Interviewer: The site on FliS, a flagellar export chaperone from Microbacteriaceae, is largely helical and sets greasy leucines beside charged side chains. How can a nanobody cover the first while accommodating the second?

The target sequence is MPTAAQTYRDNAILSASPSRLLTMLYDRLLLDLNTAKDALDAGDLAVADYRLTHAVDILSALAGSLRLDVWNAAESLLGLYIYVSNALIHCRVTRDVTLVIEAVALLEPLRQAWHQAADSLSAGTSWEVDAADDNSEVVAIA

The starting nanobody is QVQLVESGGGLVQPGRSLRLSCAASGYDIKLKVVAWYRQAPGKQRELVASIVLDDIIDYADSVKGRFTISRDNGKNTVYLQMNSLKPEDTAVYYCNVIWRDYWGQGTQVTVSS

Predicted starting complex, target first:
Amino acid sequence: MPTAAQTYRDNAILSASPSRLLTMLYDRLLLDLNTAKDALDAGDLAVADYRLTHAVDILSALAGSLRLDVWNAAESLLGLYIYVSNALIHCRVTRDVTLVIEAVALLEPLRQAWHQAADSLSAGTSWEVDAADDNSEVVAIA
Amino acid sequence: QVQLVESGGGLVQPGRSLRLSCAASGYDIKLKVVAWYRQAPGKQRELVASIVLDDIIDYADSVKGRFTISRDNGKNTVYLQMNSLKPEDTAVYYCNVIWRDYWGQGTQVTVSS
């Protein structure tokens, strides 16, 4: 099985835009979640439902892009995406904003890691990005 | 089994248009990250356009304003409308589910006088 660094690097060379796409997806995901949080706090359930649904759709796209057979961190990320998706779906029923707050806390460190990886690629440096956990050496989805 | 079949390529004069299709079977492309890549002889394969949701679309700088990516979930098909074609657009065009090993065989686009 190729190393996480080789997998990320090979995909980045073949598709320099996919690291940008990953950061764009995460940026939009976190925007949706923060907007949903504000909408729930304001009692704007129509906006909350739209944003939660859009966030779940983004998580579905991220999960569907995972390479479970090639990338050793993919299984952990898949579990995270499923967990968060279920929490957001539950939030549409319960209106429990703490589910959204937890989702943000889990996903924001990954968003930052993807941006750091994208910045390293723009500088011409191959760089490993931690998946899910700060102490992981595993490279993220490329 | 998953298949991606590209079509719509051909030989065209500069300034003309082509519409490429990527029909998927054995795999539902709804809510998937689908992209068009191209590879010119002797060059690295490059990302041309990608689509996730109707509002998350990315283009290579060299094609912005000329190319449009779209998806028809009912036909399980992704399209690339290519307008104002230039000789530098000459390449084999591939569709791909990004970060997966699902690739089509490609369709040749040749832009020359």

Designer: It needs both nonpolar packing and polar partners. Residues are numbered sequentially along each chain, not by an antibody scheme. All structures and changes in binding here are computed, and no measurement confirms them.

Interviewer: The first variant makes Lys32Gln in the nanobody's CDR1, with Trp99Phe and Arg100Glu in CDR3. Lys32 has no steady partner, Trp99 rests on the target's Pro18, Leu22, Ser65 and Ala142, and Arg100 grazes Gly64 and Arg67. What happens?

Designer: The combination is predicted to impair binding severely. No reliable complex emerges, so there are no new contacts to explain why. The starting design remains the incumbent, our best so far.

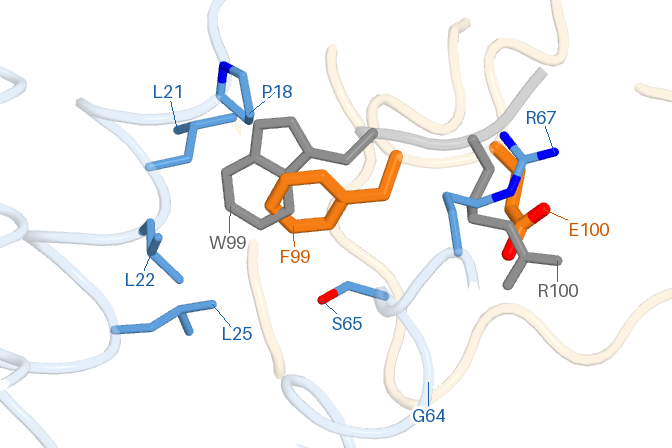
Trp99Phe and Arg100Glu near the target's Pro18, Leu22 and Arg67, with old side chains gray, new ones orange and target residues blue. Each close-up shows one of several predicted models, with close polar atoms joined by dashes; the text follows the consensus of the predictions, so the two can differ.

Interviewer: And Leu53Trp with Asp55Gln, in CDR2? Leu53 lies against the target's His54 and Asp57, while Asp55 forms a salt bridge with Arg28 and a hydrogen bond with His54.

Designer: They are expected to reduce affinity sharply, and the nanobody has no clear placement. Glutamine cannot supply a salt bridge's charge, and tryptophan may be too bulky.

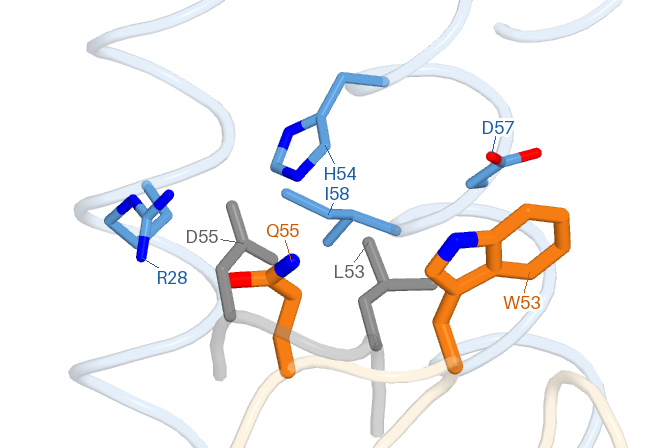
Leu53Trp and Asp55Gln overlaid on the incumbent's pose, by the target's Arg28, His54 and Asp57.

Interviewer: What about Asp55Ala, Asp58Trp and Ile98Ser? Asp55 pairs with the target's Arg28, Asp58 pairs with Arg20 and touches Met24, and Ile98 brushes Leu21.

Designer: This variant is predicted to impair binding greatly. Its orientation is uncertain, plausibly because both target arginines lose their acidic partners.

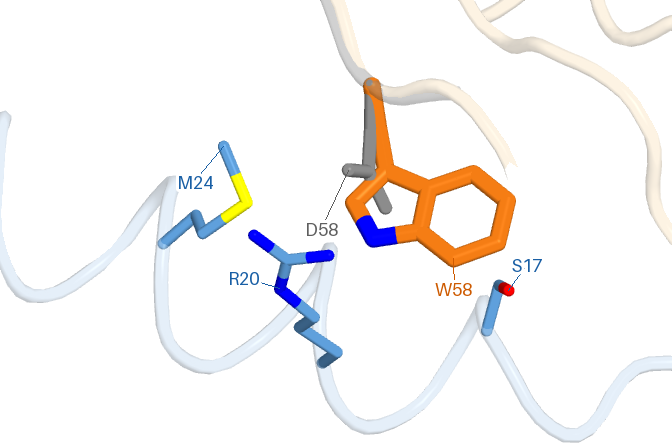
Asp58Trp overlaid on the incumbent's pose, beside the target's Arg20 and Met24.

Interviewer: Next come Leu53Asn, Trp99Leu and Arg100Phe, replacing residues that meet the target's His54, Pro18 and, faintly, Arg67, respectively.

Designer: Together they are expected to reduce affinity steeply, with no trustworthy arrangement. Losing nonpolar surface in two loops at once may be responsible.

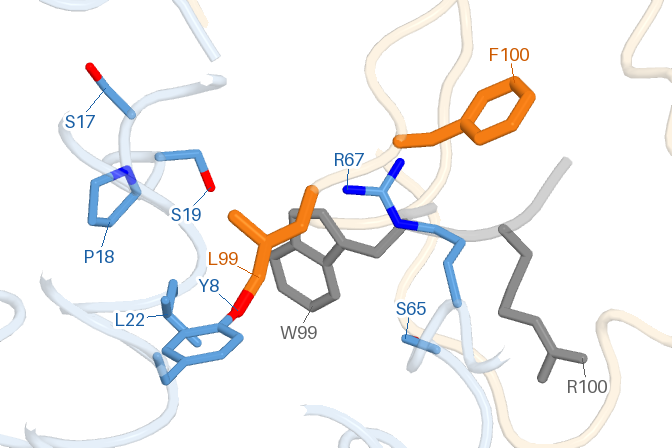
Trp99Leu and Arg100Phe near the target's Pro18, Leu22 and Arg67.

Interviewer: How do Leu31Tyr, Asp55Gln and Asp58Met fare? Leu31 sits against the target's Asp57, and the aspartates make the two salt bridges.

Designer: They are predicted to impair binding badly, leaving the complex unresolved. Methionine could suit the target's Met24, but it cannot balance Arg20's charge, and Arg28 also loses its partner.

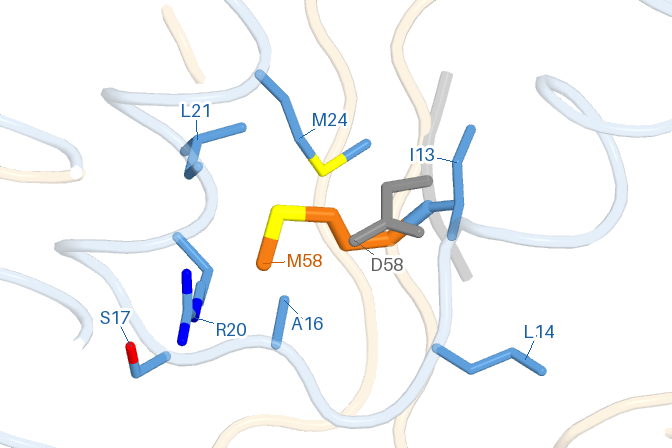
Asp58Met with the target's Arg20, Leu21 and Met24.

Interviewer: Consider Leu31Gly, Ile98Thr and Trp99Phe. The old residues touch the target's Asp57, the edge of Leu21, and the Pro18 patch, respectively.

Designer: This set is expected to reduce affinity markedly, and no binding mode stands out. Threonine brings a hydroxyl toward a leucine, which may be unfavorable, but the substitutions cannot be separated.

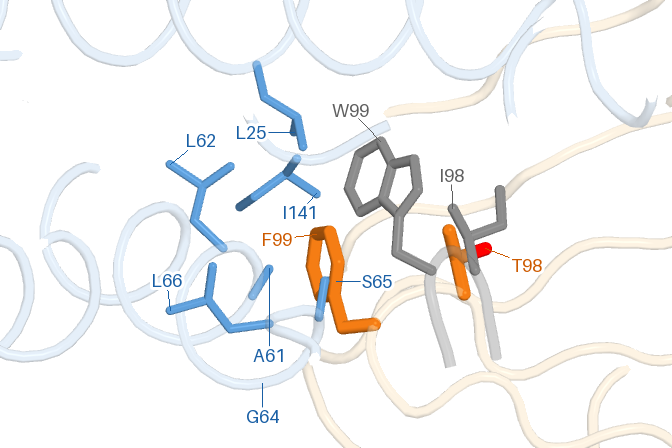
Trp99Phe and Ile98Thr overlaid on the incumbent's pose, near the target's Leu25, Ala61 and Ser65.

Interviewer: Then Leu31Val, Asp58Ser and Arg100Phe, where the originals contact the target's Asp57, Arg20 and, lightly, Arg67?

Designer: That variant is predicted to impair binding heavily, with no dependable geometry. Serine is short and neutral, so probably a poor partner for Arg20.

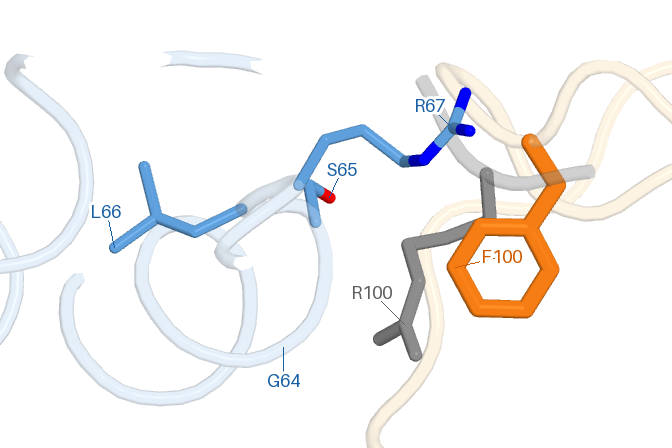
Arg100Phe overlaid on the incumbent's pose, by the target's Gly64 and Arg67.

Interviewer: What of Leu31Arg, Asp55Gly and Trp99Tyr? They replace the residues facing the target's Asp57, Arg28 and Pro18.

Designer: They are expected to reduce affinity drastically, and the model cannot place the nanobody with confidence. Any attraction between arginine and Asp57 may be outweighed by losing Asp55's polar contacts.

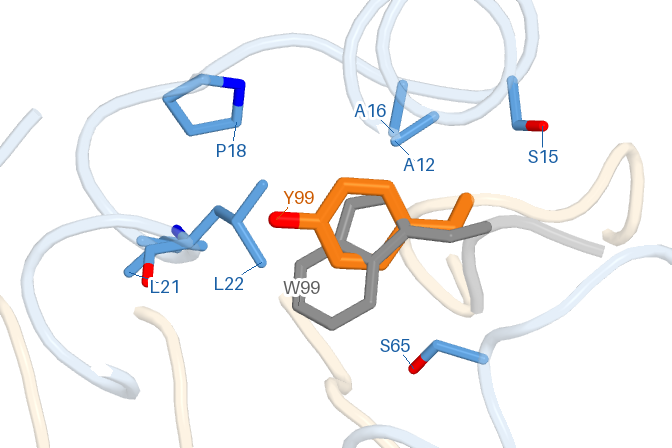
Trp99Tyr near the target's Pro18, Leu21 and Leu22.

Interviewer: Take Leu31Phe, Val52Asp and Arg100Leu. Leu31 meets the target's Asp57, Val52 in CDR2 leans on Leu25, and Arg100 skims Arg67.

Designer: The trio is predicted to impair binding severely and yields no convincing complex. I suspect the aspartate, since burying a charge against leucine sacrifices hydration for little return.

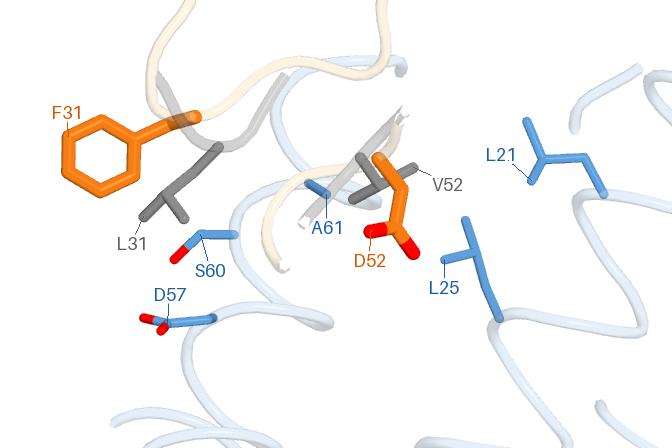
Leu31Phe and Val52Asp overlaid on the incumbent's pose, near the target's Leu25, Asp57 and Ser60.

Interviewer: And Val33Ile, Val52Ala and Arg100His? Val33 in CDR1 just reaches the target's Leu21, Leu25 and Ala61, Val52 covers Leu25, and Arg100 grazes Gly64 and Arg67.

Designer: This variant is predicted to improve binding and becomes the incumbent. The nanobody shifts: Ile33 settles against Leu25 and Ala61, Ala52 only brushes Leu25, His100 rests on Arg67, and Leu53 also reaches the target's Ile58. Growing one side chain while trimming another may fit Leu25 better, and a mostly neutral histidine should repel Arg67 less. None can be credited alone.

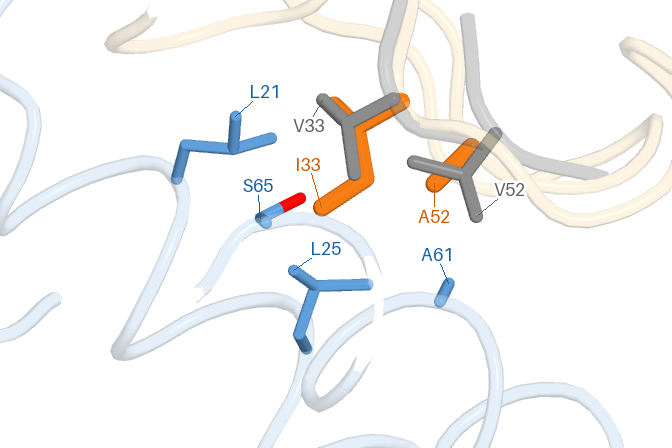
Val33Ile and Val52Ala around the target's Leu21, Leu25 and Ala61.

Interviewer: From there, what about Leu53Phe, Asp55Tyr and Tyr59Ser? Leu53 touches the target's His54, Asp57 and Ile58, Asp55 pairs with Arg28, and Tyr59's backbone hydrogen-bonds to Arg20.

Designer: They are expected to reduce affinity sharply, with the placement in doubt. Serine retains the backbone groups, so the lost charge or crowding by two rings seems likelier.

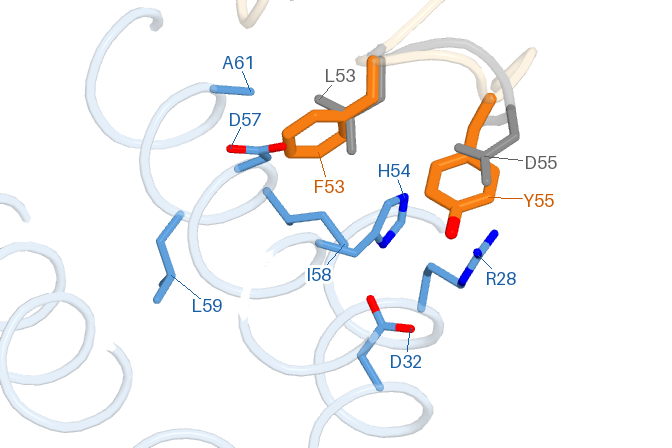
Asp55Tyr and Leu53Phe overlaid on the incumbent's pose, by the target's Arg28, His54 and Ile58.

Interviewer: How about Lys32Met, Ile33Val and Asp58Glu? Lys32 now brushes the target's Gly64, Ile33 covers Leu25 and Ala61, and Asp58 pairs with Arg20.

Designer: These are predicted to impair binding greatly, and no clear interface forms. Glutamate keeps the charge, so its extra length may matter. Alternatively, valine alongside the small Ala52 may leave Leu25 poorly covered.

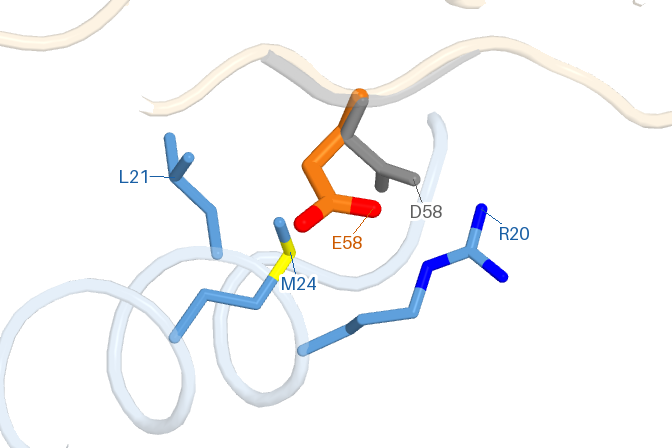
Asp58Glu overlaid on the incumbent's pose, beside the target's Arg20 and Met24.

Interviewer: Now Leu53Ser, Ile56His and Asp58Tyr, all in CDR2. Leu53 and Ile56 share the target's Ile58, Ile56 also meets Met24, Leu25 and Arg28, and Asp58 pairs with Arg20.

Designer: The variant is expected to reduce affinity steeply, without a credible docking position. Two aliphatic side chains turn polar and an acid disappears, probably undermining both packing and charge pairing.

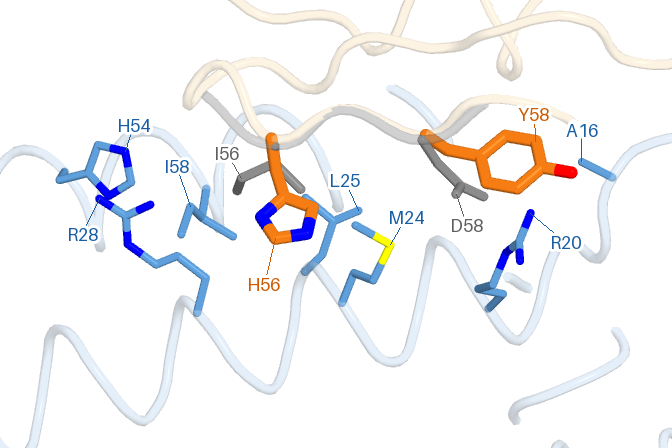
Ile56His and Asp58Tyr overlaid on the incumbent's pose, near the target's Arg20, Leu25 and Arg28.

Interviewer: What happens with Leu31Gly, Ile98Leu and Trp99Phe? Leu31 now only skims the target's Asp57, Ser60 and Ala61, and Ile98 presses on Leu21. Trp99 covers Pro18, Leu22 and Ser65, its backbone hydrogen-bonding to Arg67.

Designer: They are expected to enhance affinity, giving a new incumbent. Leu98 and Phe99 preserve those contacts, while Gly31 barely reaches Ala61, so the contacts leave the gain unexplained. The same Leu31Gly and Trp99Phe fare poorly with Thr98 in the starting design, which suggests that a nonpolar residue at 98, the altered background, or both matter.

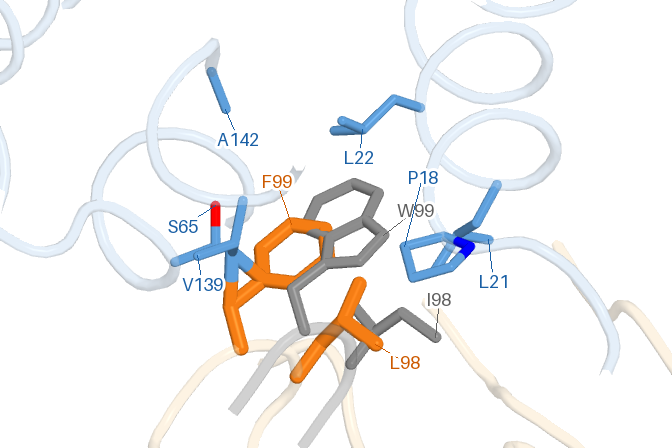
Trp99Phe and Ile98Leu by the target's Pro18, Leu21 and Leu22.

Interviewer: And Gly31Phe with Asp54Pro? Gly31 hardly touches the target's Ala61, and Asp54 in CDR2 has no steady partner.

Designer: The pair is predicted to improve binding and is carried forward. Phe31 lies on Ser60, while Pro54 makes no lasting contact. Ile33 trades Ala61 for Leu21, His100 regains contact with Arg67, and the nanobody's Asp101 loses a salt bridge to that arginine. The ring may add buried surface, and proline may stiffen the loop. Phe31 also appears in the much poorer Val52Asp variant, so it is no guarantee.

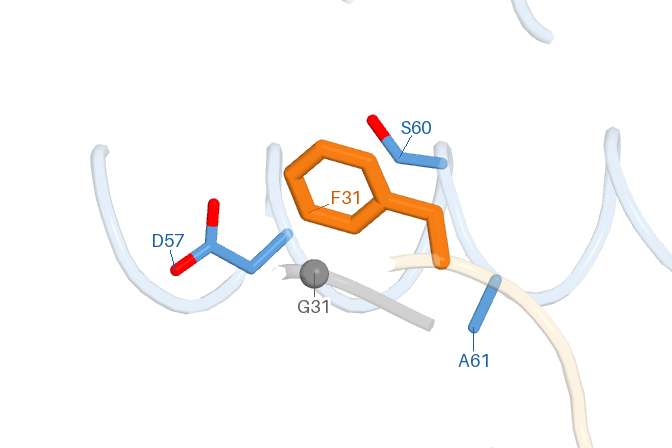
Gly31Phe near the target's Asp57, Ser60 and Ala61.

Interviewer: What about Lys32Gln and Ser50Ile? Lys32 rests on the target's Gly64, and Ser50 in CDR2 grazes Leu21.

Designer: They are predicted to leave binding essentially unchanged, so the incumbent stays. Gln32 keeps the Gly64 contact, which apparently needs no charge, and Ile50 packs against Leu21 without evident net benefit.

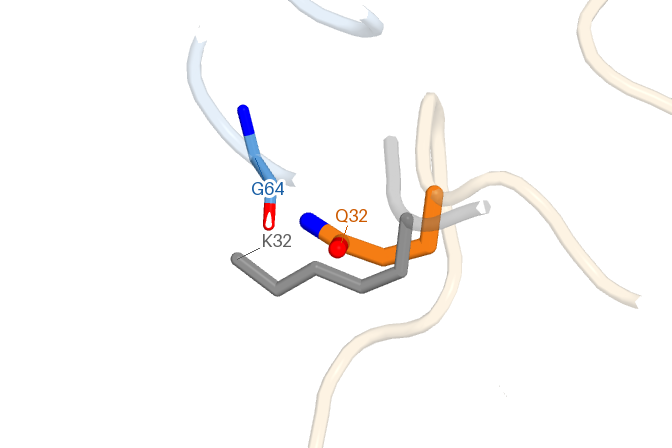
Lys32Gln beside the target's Gly64.

Interviewer: Which design comes out best overall?

Designer: The one combining Leu31Phe, Val33Ile, Val52Ala, Asp54Pro, Ile98Leu, Trp99Phe and Arg100His. It is predicted to improve binding greatly over the start, with a confidently modelled interface.

Its sequence is QVQLVESGGGLVQPGRSLRLSCAASGYDIKFKIVAWYRQAPGKQRELVASIALPDIIDYADSVKGRFTISRDNGKNTVYLQMNSLKPEDTAVYYCNVLFHDYWGQGTQVTVSS

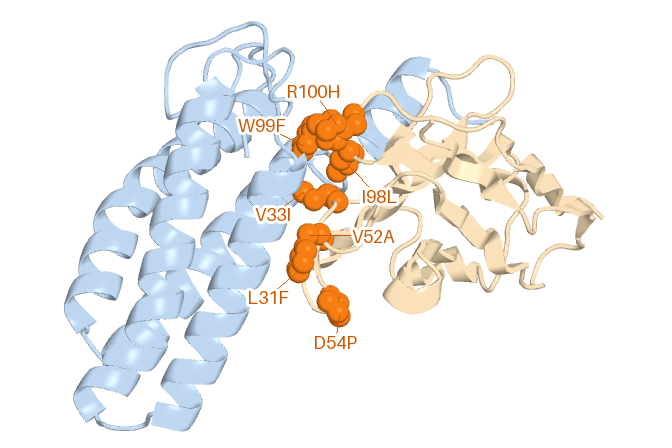
The final complex, with the target pale blue, the nanobody pale orange and side chains that differ from the start as orange spheres.

Interviewer: So what does this target want from a binder?

Designer: The predictions favor short acids at 55 and 58, facing the target's Arg28 and Arg20, with aliphatic Leu53 and Ile56 against its Ile58. They favor nonpolar Ile33 and small Ala52 over Leu21 and Leu25, and Leu98 with aromatic Phe99 on Pro18, the ring also reaching Leu22 and Trp71. At the edges, Phe31 covers Ser60, while His100 meets Arg67 and hydrogen-bonds to Gly64's backbone.

They disfavor replacing either acid or Leu53, and putting charged or polar groups at 52, 56 or 98. Every variant changes several residues together, so each individual preference remains an inference.